# Reading a Helical Binder Against TusB, One Substitution at a Time

The target is the sulfurtransferase complex subunit TusB from Acinetobacter: MLISTLFLIQSDYSSASTKLVQLQPLLQCSDSVVLMGDAVLHAQHDALQHVERLYVLDTDAALLTPQLPTHIQVISYAQFADICLAHTRCMSIK

The binder is a 76-residue helical minibinder, and its starting sequence is: SKEEVEREIIEIKEEIKRLVREEIIESEQAEAYKIILDYASIRAGDGQSLEALREVKEILEKILEELRRLREEALQ

Backbone model:
């Protein structure tokens, strides 16, 4: 079984940048990142530039309404559930 | 209905707790289900449409099917 980790970034805005920097060296190509709540405001953070599977829930995407980064996929709750269940493990970064 | 969805969410959360206690799933796997269920509560909550309730119900059934499969595999 291939290990794939889904990282859920649930940190508040002020701490999320540090958490993303700490996460960056741990990311493997099979991994995915979901930005949640106020963490979505870090969508253009340098640590996320090379993440192929970067998601934001449609309910959180409203925080990005004037600007949507091109490499982020906005997903429905149904897609979010499918993504969670497709990974071998899930880690919440708070 | 909204009330049925909320009861089902509670029941699934309790089953997940049992699966962790029985060591059928790891706490890191349980975290994914917990996050999905927390968002299900929000989606099914105040001001949500009938369509949102249907979406949540479909996801809850997917989770239930997966949990049943995991329990069956543990029984060998």
């Amino acid at each position: 079984m291939l290990i794939s980790t889904l990282f859920l970034i649930q940190s508040d805005y002020s701490s999320a940048s540090t958490k993303l920097v700490q996460l960056q060296p741990l990311l493997q190509c099979s991994d995915s990142v979901v930005l949640m709540g106020d963490a979505v405001l870090h969508a253009q953070h340098d640590a996320l530039q090379h993440v192929e599977r970067l998601y934001v829930l449609d309910t959180d995407a409203a925080l990005l309404t004037p600007q949507l980064p091109t490499h982020i996929q906005v997903i429905s709750y149904a897609q979010f559930a499918d993504i969670c269940l497709a990974h071998t493990r899930c880690m919440s970064i708070k | 209905s909204k009330e049925e969805v909320e009861r089902e969410i509670i029941e699934i959360k309790e089953e997940i707790k049992r699966l962790v206690r029985e060591e059928i799933i790891e706490s890191e796997q349980a975290e994914a289900y917990k996050i999905i269920l927390d968002y299900a509560s929000i989606r099914a909550g105040d001001g949500q449409s009938l369509e949102a309730l249907r979406e949540v119900k479909e996801i809850l059934e997917k989770i239930l099917e997966e949990l049943r499969r995991l329990r069956e595999e543990a029984l060998q």

Every structure and every binding outcome described here comes from a structure prediction model; none has been measured in a laboratory.

The site on the target is a largely greasy patch with polar edges. Helix residues Y77, A78, F80, A81, C84 and L85 form much of it, with D58 and D82 supplying negative charge. Strand residues L8, L57, R89, C90 and S92 lie alongside, and loops add Q10, M36, S76, H87 and T88.

The binder covers this patch with its helices 2 and 3. On helix 2, I35 rests against the target's L8 and F80, I36 nestles among Y77, A81, C84 and L85, Y39 reaches M36, L57 and Y77, and R43 forms a salt bridge with D58. On helix 3, E55 hydrogen-bonds to the backbone of A78, I59 covers Y77, A78 and A81, and K62 pairs with D82.

Each variant below is built on the parent sequence, meaning the best design so far.

## 1. I35V and I63V

Two isoleucines become valines. The binder's I35, on helix 2, touches the target's L8 and F80, while I63, on helix 3, has no steady contact with the target. Up, down, or flat: how does the I35V, I63V variant affect binding?

Up, the model predicts, by a plain margin, so both substitutions join the parent sequence. V35 still meets L8 and F80, and V63 stays off the target. Perhaps a slightly smaller greasy side chain suits position 35, but the contacts hardly change and the two substitutions cannot be separated.

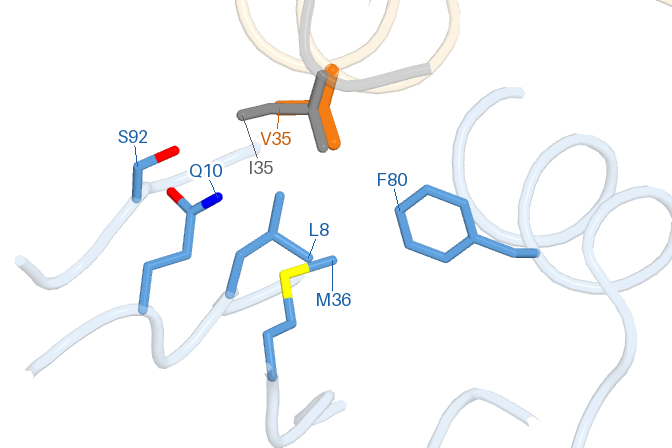
Close-up of I35V near target residues L8, Q10, M36, F80 and S92, with the old side chain gray, the new one orange and the target's residues blue. Here and below, any dashes link polar atoms that lie close in one sampled model; the text follows the consensus of the predictions, so the two can differ.

## 2. I36T

I36 sits mid-helix 2, its side chain against the target's Y77, A81, C84 and L85, and its backbone hydrogen-bonded to Y77. The substitution puts threonine there. Real talk: is I36T bad news for binding?

Yes, predicted binding suffers badly, and the parent sequence keeps its isoleucine. The model no longer settles on a reliable way of docking the binder, so there are no new contacts to read. A likely reason is that threonine, smaller and more polar, gives this greasy pocket less to hold.

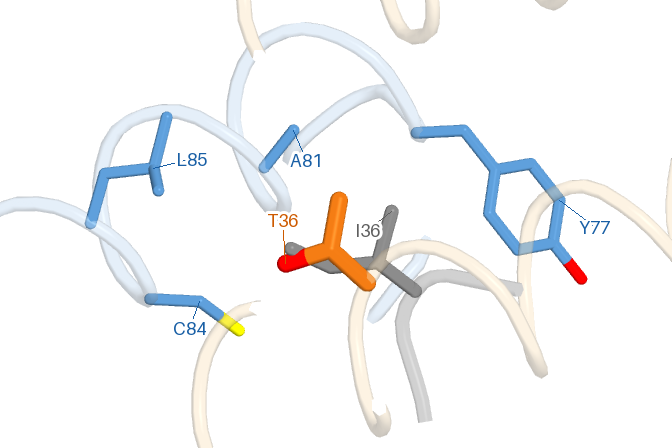
Close-up of I36T with target residues Y77, A81, C84 and L85.

## 3. E28Q, E55D and I59F

Three positions change together. E28, on helix 2, pairs backbone to backbone with the target's C90. On helix 3, E55 only grazes Y77 and A78 in the current parent, and I59 covers Y77, A78 and A81. With the E28Q, E55D, I59F variant, does the binder become less sticky toward the target?

Yes, much less sticky, by prediction, and none of the three is kept. Again no dependable docked arrangement emerges. The bulk of phenylalanine at 59 or the shorter acid at 55 could be at fault, but this variant can't say which.

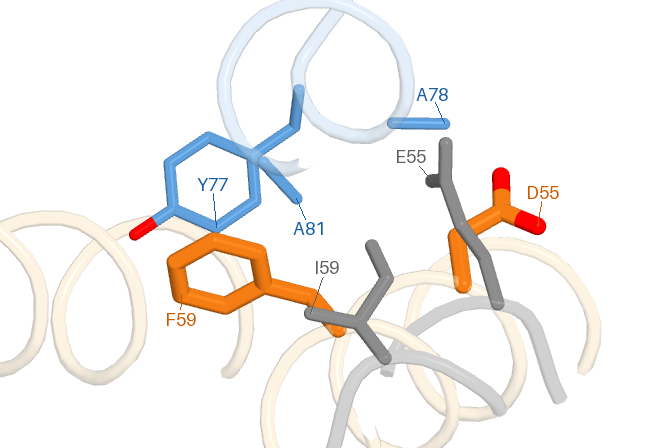
Close-up of I59F and E55D with target residues Y77, A78 and A81.

## 4. I59V

Here position 59 changes alone. I59 lies against the target's Y77, A78 and A81, and valine is the same kind of side chain, one carbon smaller. Would the I59V variant outcompete the parent sequence for the target?

Yes, plausibly it would, and by a large predicted margin, so V59 is carried forward. It touches the same three residues, and the binder's E55 now rests more firmly against Y77. The smaller side chain may let the helices sit closer together here, though that is an inference from size alone.

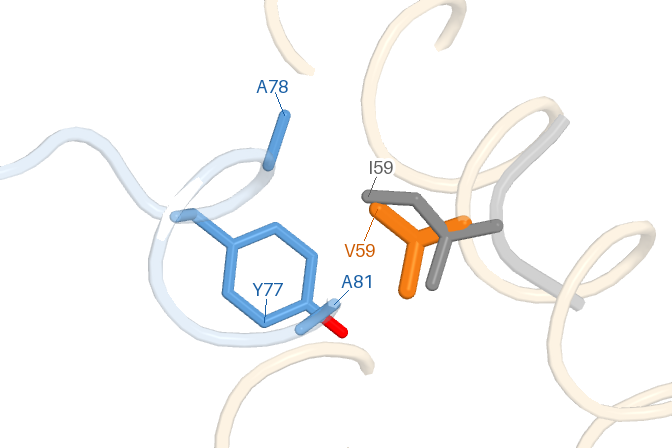
Close-up of I59V with target residues Y77, A78 and A81.

## 5. Y39V, V59F and K62W

Y39 reaches the target's M36, L57 and Y77 from helix 2. On helix 3, V59 covers Y77, A78 and A81, and K62 forms a salt bridge with D82. The substitutions bring in a small greasy residue and two large aromatic ones. Is this variant a stronger binder?

No, it is predicted to be a far weaker one, and the parent sequence stands. The whole binder shifts on the target. V39 now meets M36 and F80, F59 loses A78, and W62 rests on A81. Losing the charge pair with D82 may contribute, but so may either of the other changes.

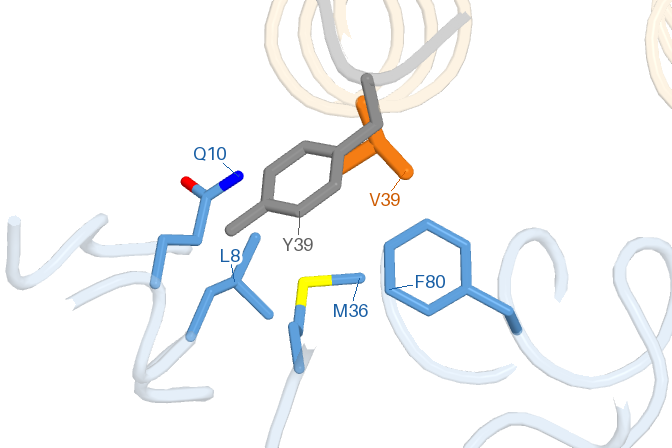
Close-up of Y39V, with the old binder laid onto the new pose, near target residues L8, Q10, M36 and F80.

## 6. A32G and L64A

A32, on helix 2, sits against the target's C84 and C90. L64, on helix 3, has no steady contact with the target. Both shrink, to glycine and alanine. Up, down, or flat: what happens to binding?

Up, plainly, according to the model, and both substitutions enter the parent sequence. G32 merely brushes C84 and C90, yet its neighbors gain: E28 now lies against R89, and Q29 against T88. Less bulk at 32 may let this end of the helix settle closer, although L64A could share the credit.

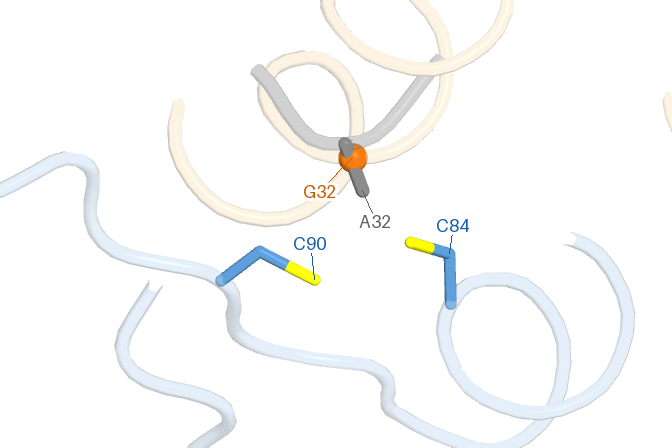
Close-up of A32G with target residues C84 and C90.

## 7. G32S, Y33R and V56Y

G32 lightly touches the target's C84 and C90, Y33 rests on L85, and V56, on helix 3, just meets Y77. All three gain a larger or more polar side chain. Real talk: is this variant bad news for binding?

Yes, predicted binding drops sharply, and nothing is kept. That may surprise, because the new side chains make more contacts: S32 presses on both cysteines, R33 hydrogen-bonds to the backbone of C84, L85 and H87, and Y56 covers Y77. Meanwhile E31 loses its hydrogen bond to S92, and A40 loses its backbone bond to Y77. The contacts don't settle which substitution does the harm.

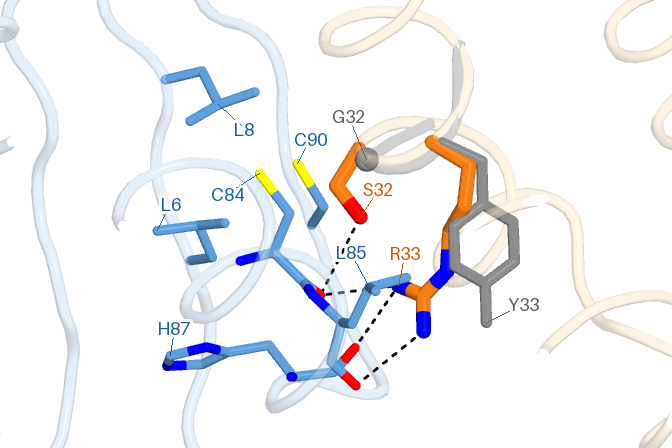
Close-up of Y33R and G32S with target residues L6, L8, C84, L85, H87 and C90.

## 8. E31D and E55D

Two glutamates become aspartates, which keep the negative charge on a shorter side chain. E31, on helix 2, touches the target's C90 and S92 and hydrogen-bonds to S92. E55 lies against Y77 and A78 and bonds to the backbone of A78. If you can, please tell me: does the binder become less sticky?

Yes, far less sticky in the prediction, so both glutamates stay. D31 only skims C90 and S92, and D55 has no steady contact at all. The likely reason is reach: the shorter acid seems unable to span the gap, though the two losses can't be weighed separately.

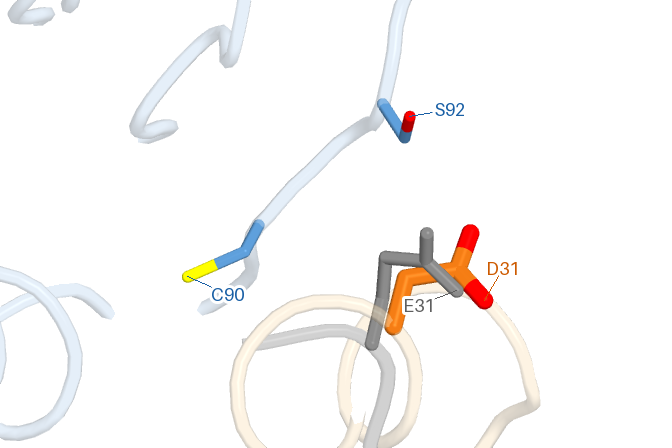
Close-up of E31D with target residues C90 and S92.

## 9. E55K

Now position 55 changes alone, from a negative side chain to a positive one. In the parent sequence, E55 sits against the target's Y77 and A78 and hydrogen-bonds to the backbone of A78. Would the E55K variant outcompete the parent sequence for the target?

No, plausibly it would lose, and by a wide predicted margin, so E55 remains. K55 makes no steady contact with the target. R43 gains a salt bridge with D58, but that doesn't rescue the variant. Lysine apparently cannot stand in for the glutamate's hydrogen bond.

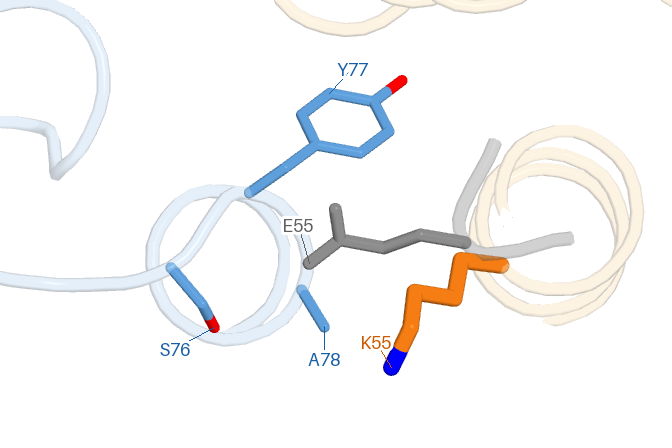
Close-up of E55K with target residues S76, Y77 and A78.

## 10. E28F and E55R

E28 lies against the target's R89 and shares a backbone-to-backbone hydrogen bond with C90. E55 holds Y77 and A78 as before. One becomes a large aromatic residue, the other a long positive one. Is this variant a stronger binder?

No, a much weaker one is expected, and the parent sequence is unchanged. The model finds no docked arrangement it trusts. Arginine at 55 brings the same positive charge as lysine did, which may be enough to explain the result; what E28F adds remains unknown.

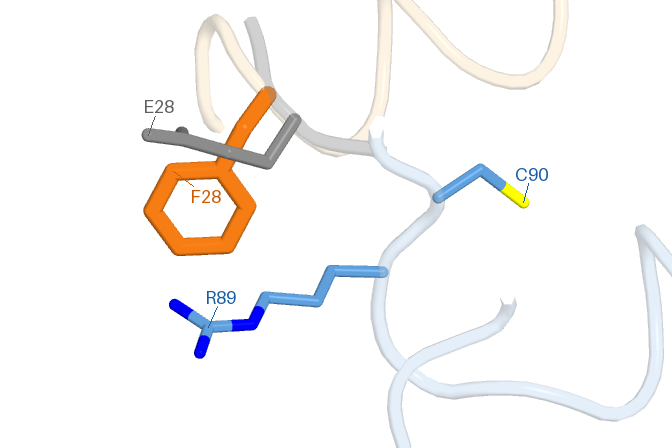
Close-up of E28F with target residues R89 and C90.

## 11. G32D and R43E

G32 just brushes the target's C84 and C90. R43, further along helix 2, lies against Y77, close to the negatively charged D58. Both substitutions introduce an acid. Up, down, or flat?

Down, and steeply, in the prediction; neither is kept. D32 makes new contacts with R89 and C90, including a hydrogen bond to the backbone of C90, yet E28 loses its own backbone pairing with C90. E43 still touches Y77, but a negative charge there can no longer pair with D58 and may be repelled by it.

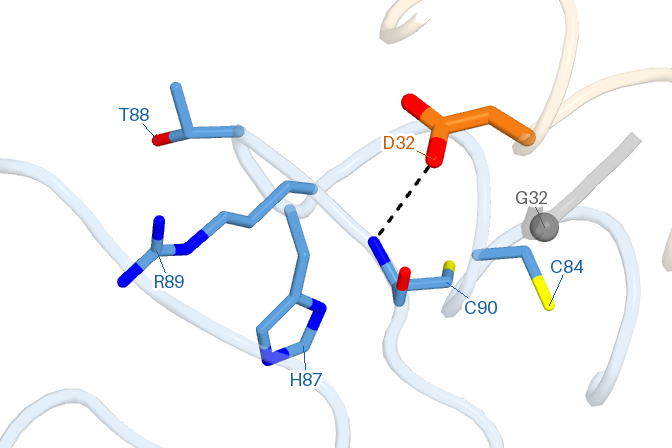
Close-up of G32D with target residues C84, H87, T88, R89 and C90.

## 12. G32A, V35I and Y39F

The first two substitutions restore residues from the starting design. G32 grazes the target's C84 and C90, V35 meets L8, M36 and F80, and Y39 touches M36, L57 and Y77. Phenylalanine at 39 keeps the ring but drops the hydroxyl. Real talk: is this bad news for binding?

Yes, predicted binding falls heavily, and the parent sequence holds. A32 sits on C90, I35 loses M36, and F39 adds F80 to its contacts. Nearby, E31 lets go of S92. Extra bulk at 32 and 35 is a reasonable suspect, but Y39F is not cleared.

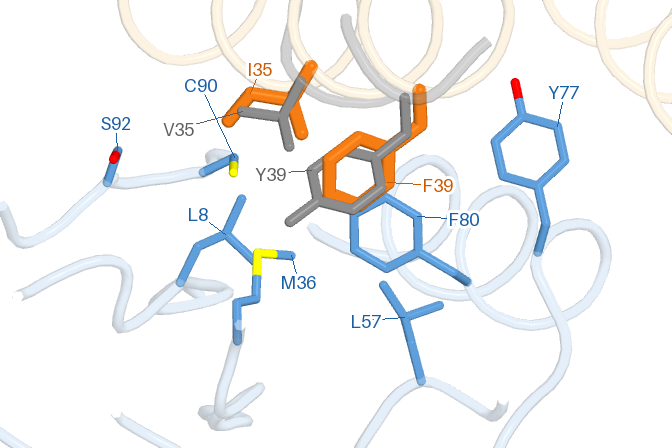
Close-up of Y39F and V35I with target residues L8, M36, L57, Y77, F80, C90 and S92.

## 13. Q29H, Y39E and K57I

Q29 rests on the target's T88, and Y39 touches M36, L57 and Y77. K57, on helix 3, has no steady contact with the target. If you can, please tell me: with this variant, does the binder become less sticky toward the target?

No, it becomes plainly stickier by prediction, and all three substitutions are carried forward. H29 stays on T88, while E39 keeps M36 and Y77 but gives up L57. R43 now forms a salt bridge with D58 and a hydrogen bond to T59. Those polar links may explain the gain, though which substitution brings them about is unclear.

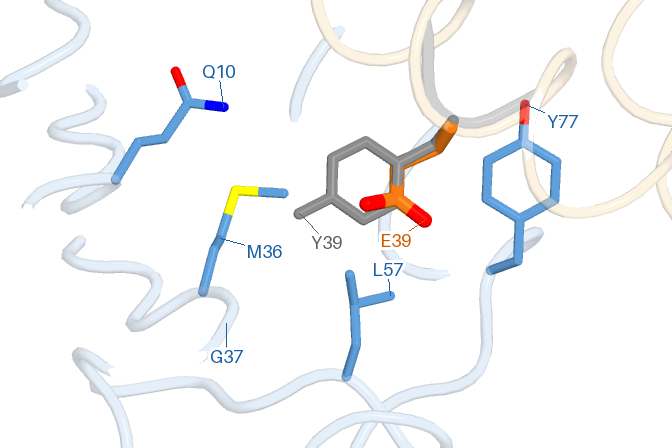
Close-up of Y39E with target residues Q10, M36, G37, L57 and Y77.

## 14. E31N and E58R

E31 lies against the target's C90 and S92. E58, on helix 3, has only a light touch on A78. Asparagine removes a negative charge, and arginine swaps one for a positive. Would this variant outcompete the parent sequence?

Plausibly not; the two look evenly matched in the prediction, and the parent sequence stays as it was. N31 hydrogen-bonds to the backbone of C90 but leaves S92, and R58 has no steady contact. The gain and the small losses may simply cancel.

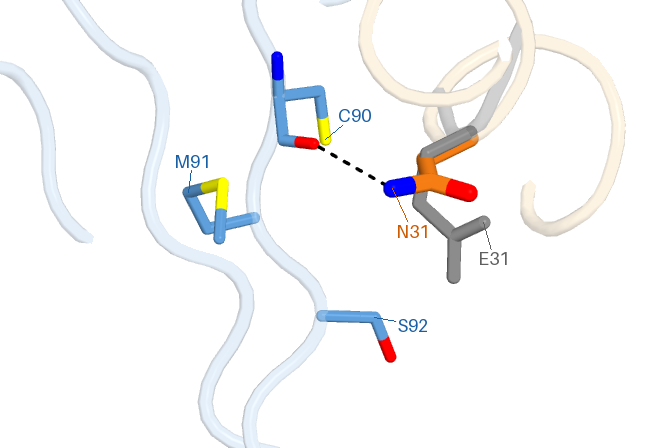
Close-up of E31N with target residues C90, M91 and S92.

## 15. R43S and E55D

R43 pairs with the target's D58, hydrogen-bonds to T59 and lies against T59 and Y77. E55 hydrogen-bonds to the backbone of Y77 and A78. Both side chains get shorter, and the first also loses its charge. Is this variant a stronger binder?

No, it is predicted to be far weaker, and both original residues remain. S43 and D55 each keep only a faint touch on Y77, and A40's backbone bond to Y77 disappears. Two polar anchors loosen at once, probably because neither replacement is long enough, so the blame is shared.

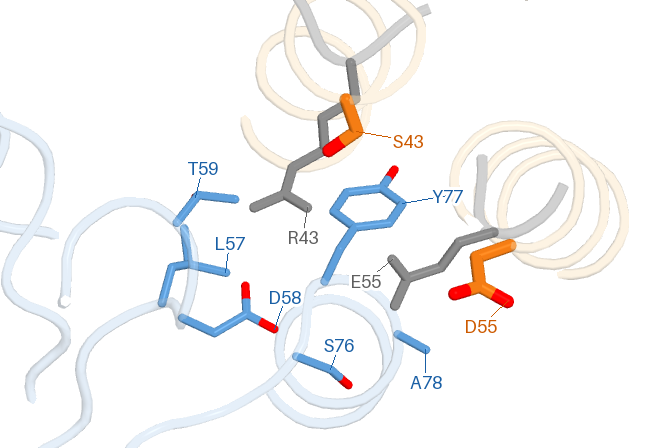
Close-up of R43S and E55D with target residues L57, D58, T59, S76, Y77 and A78.

## 16. E58L

E58 changes alone, from a charged residue to a greasy one. In the parent sequence it makes only slight contact with the target's A78. Up, down, or flat?

Flat: the model expects about the same binding, and the substitution isn't adopted. L58 has no steady contact with the target. With so little touching at the outset, there was probably little to lose.

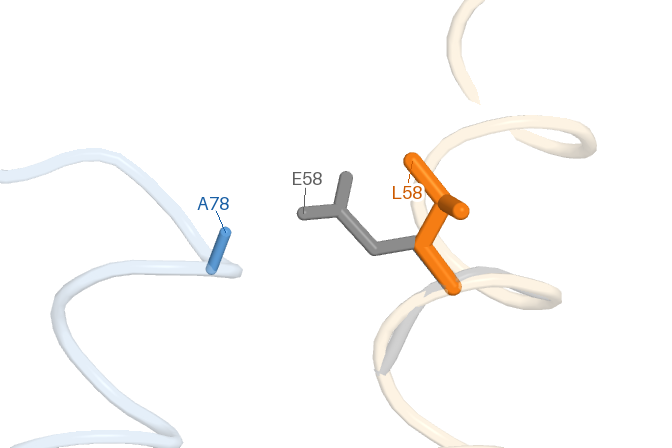
Close-up of E58L with target residue A78.

## What this target wants from a binder

The best design overall is the one reached with Q29H, Y39E and K57I, predicted to bind far better than the starting design: SKEEVEREIIEIKEEIKRLVREEIIESEHAEGYKVILDEASIRAGDGQSLEALREVIEVLEKVAEELRRLREEALQ

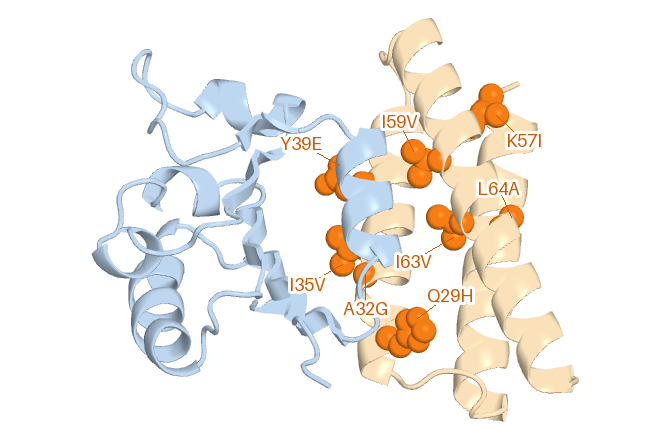
The whole final complex, with the target pale blue, the binder pale orange and the side chains that differ from the start shown as orange spheres.

The predictions favor greasy side chains of the right size at the center. Position 36 wants isoleucine against Y77, F80, A81 and C84; threonine alone is heavily penalized. Position 59 wants valine, which beats isoleucine on its own, while phenylalanine appears only in losing combinations. Valine also looks suitable at 35, though it was never tested alone.

Around that center, charge and length matter. Position 55 calls for glutamate, long enough to hydrogen-bond to the backbone of Y77 and A78. Lysine fails there by itself, and aspartate and arginine fail in company. Arginine at 43 suits D58 and T59, and lysine at 62 suits D82; their replacements lose, but always alongside other changes.

Near C84 and C90, position 32 seems to prefer glycine. Alanine, serine and aspartate all touch C90 more and all sit in losing variants, a reminder that added contacts do not guarantee stronger predicted binding. Glutamate at 39 and histidine at 29 arrived together with K57I, so their separate worth is open. Position 58 is forgiving and offers little to gain.

What to avoid, then, is polarity at 36, a positive charge at 55, and, more tentatively, shortened acids at 55, lost positive charge at 43 and extra bulk at 32 or 59.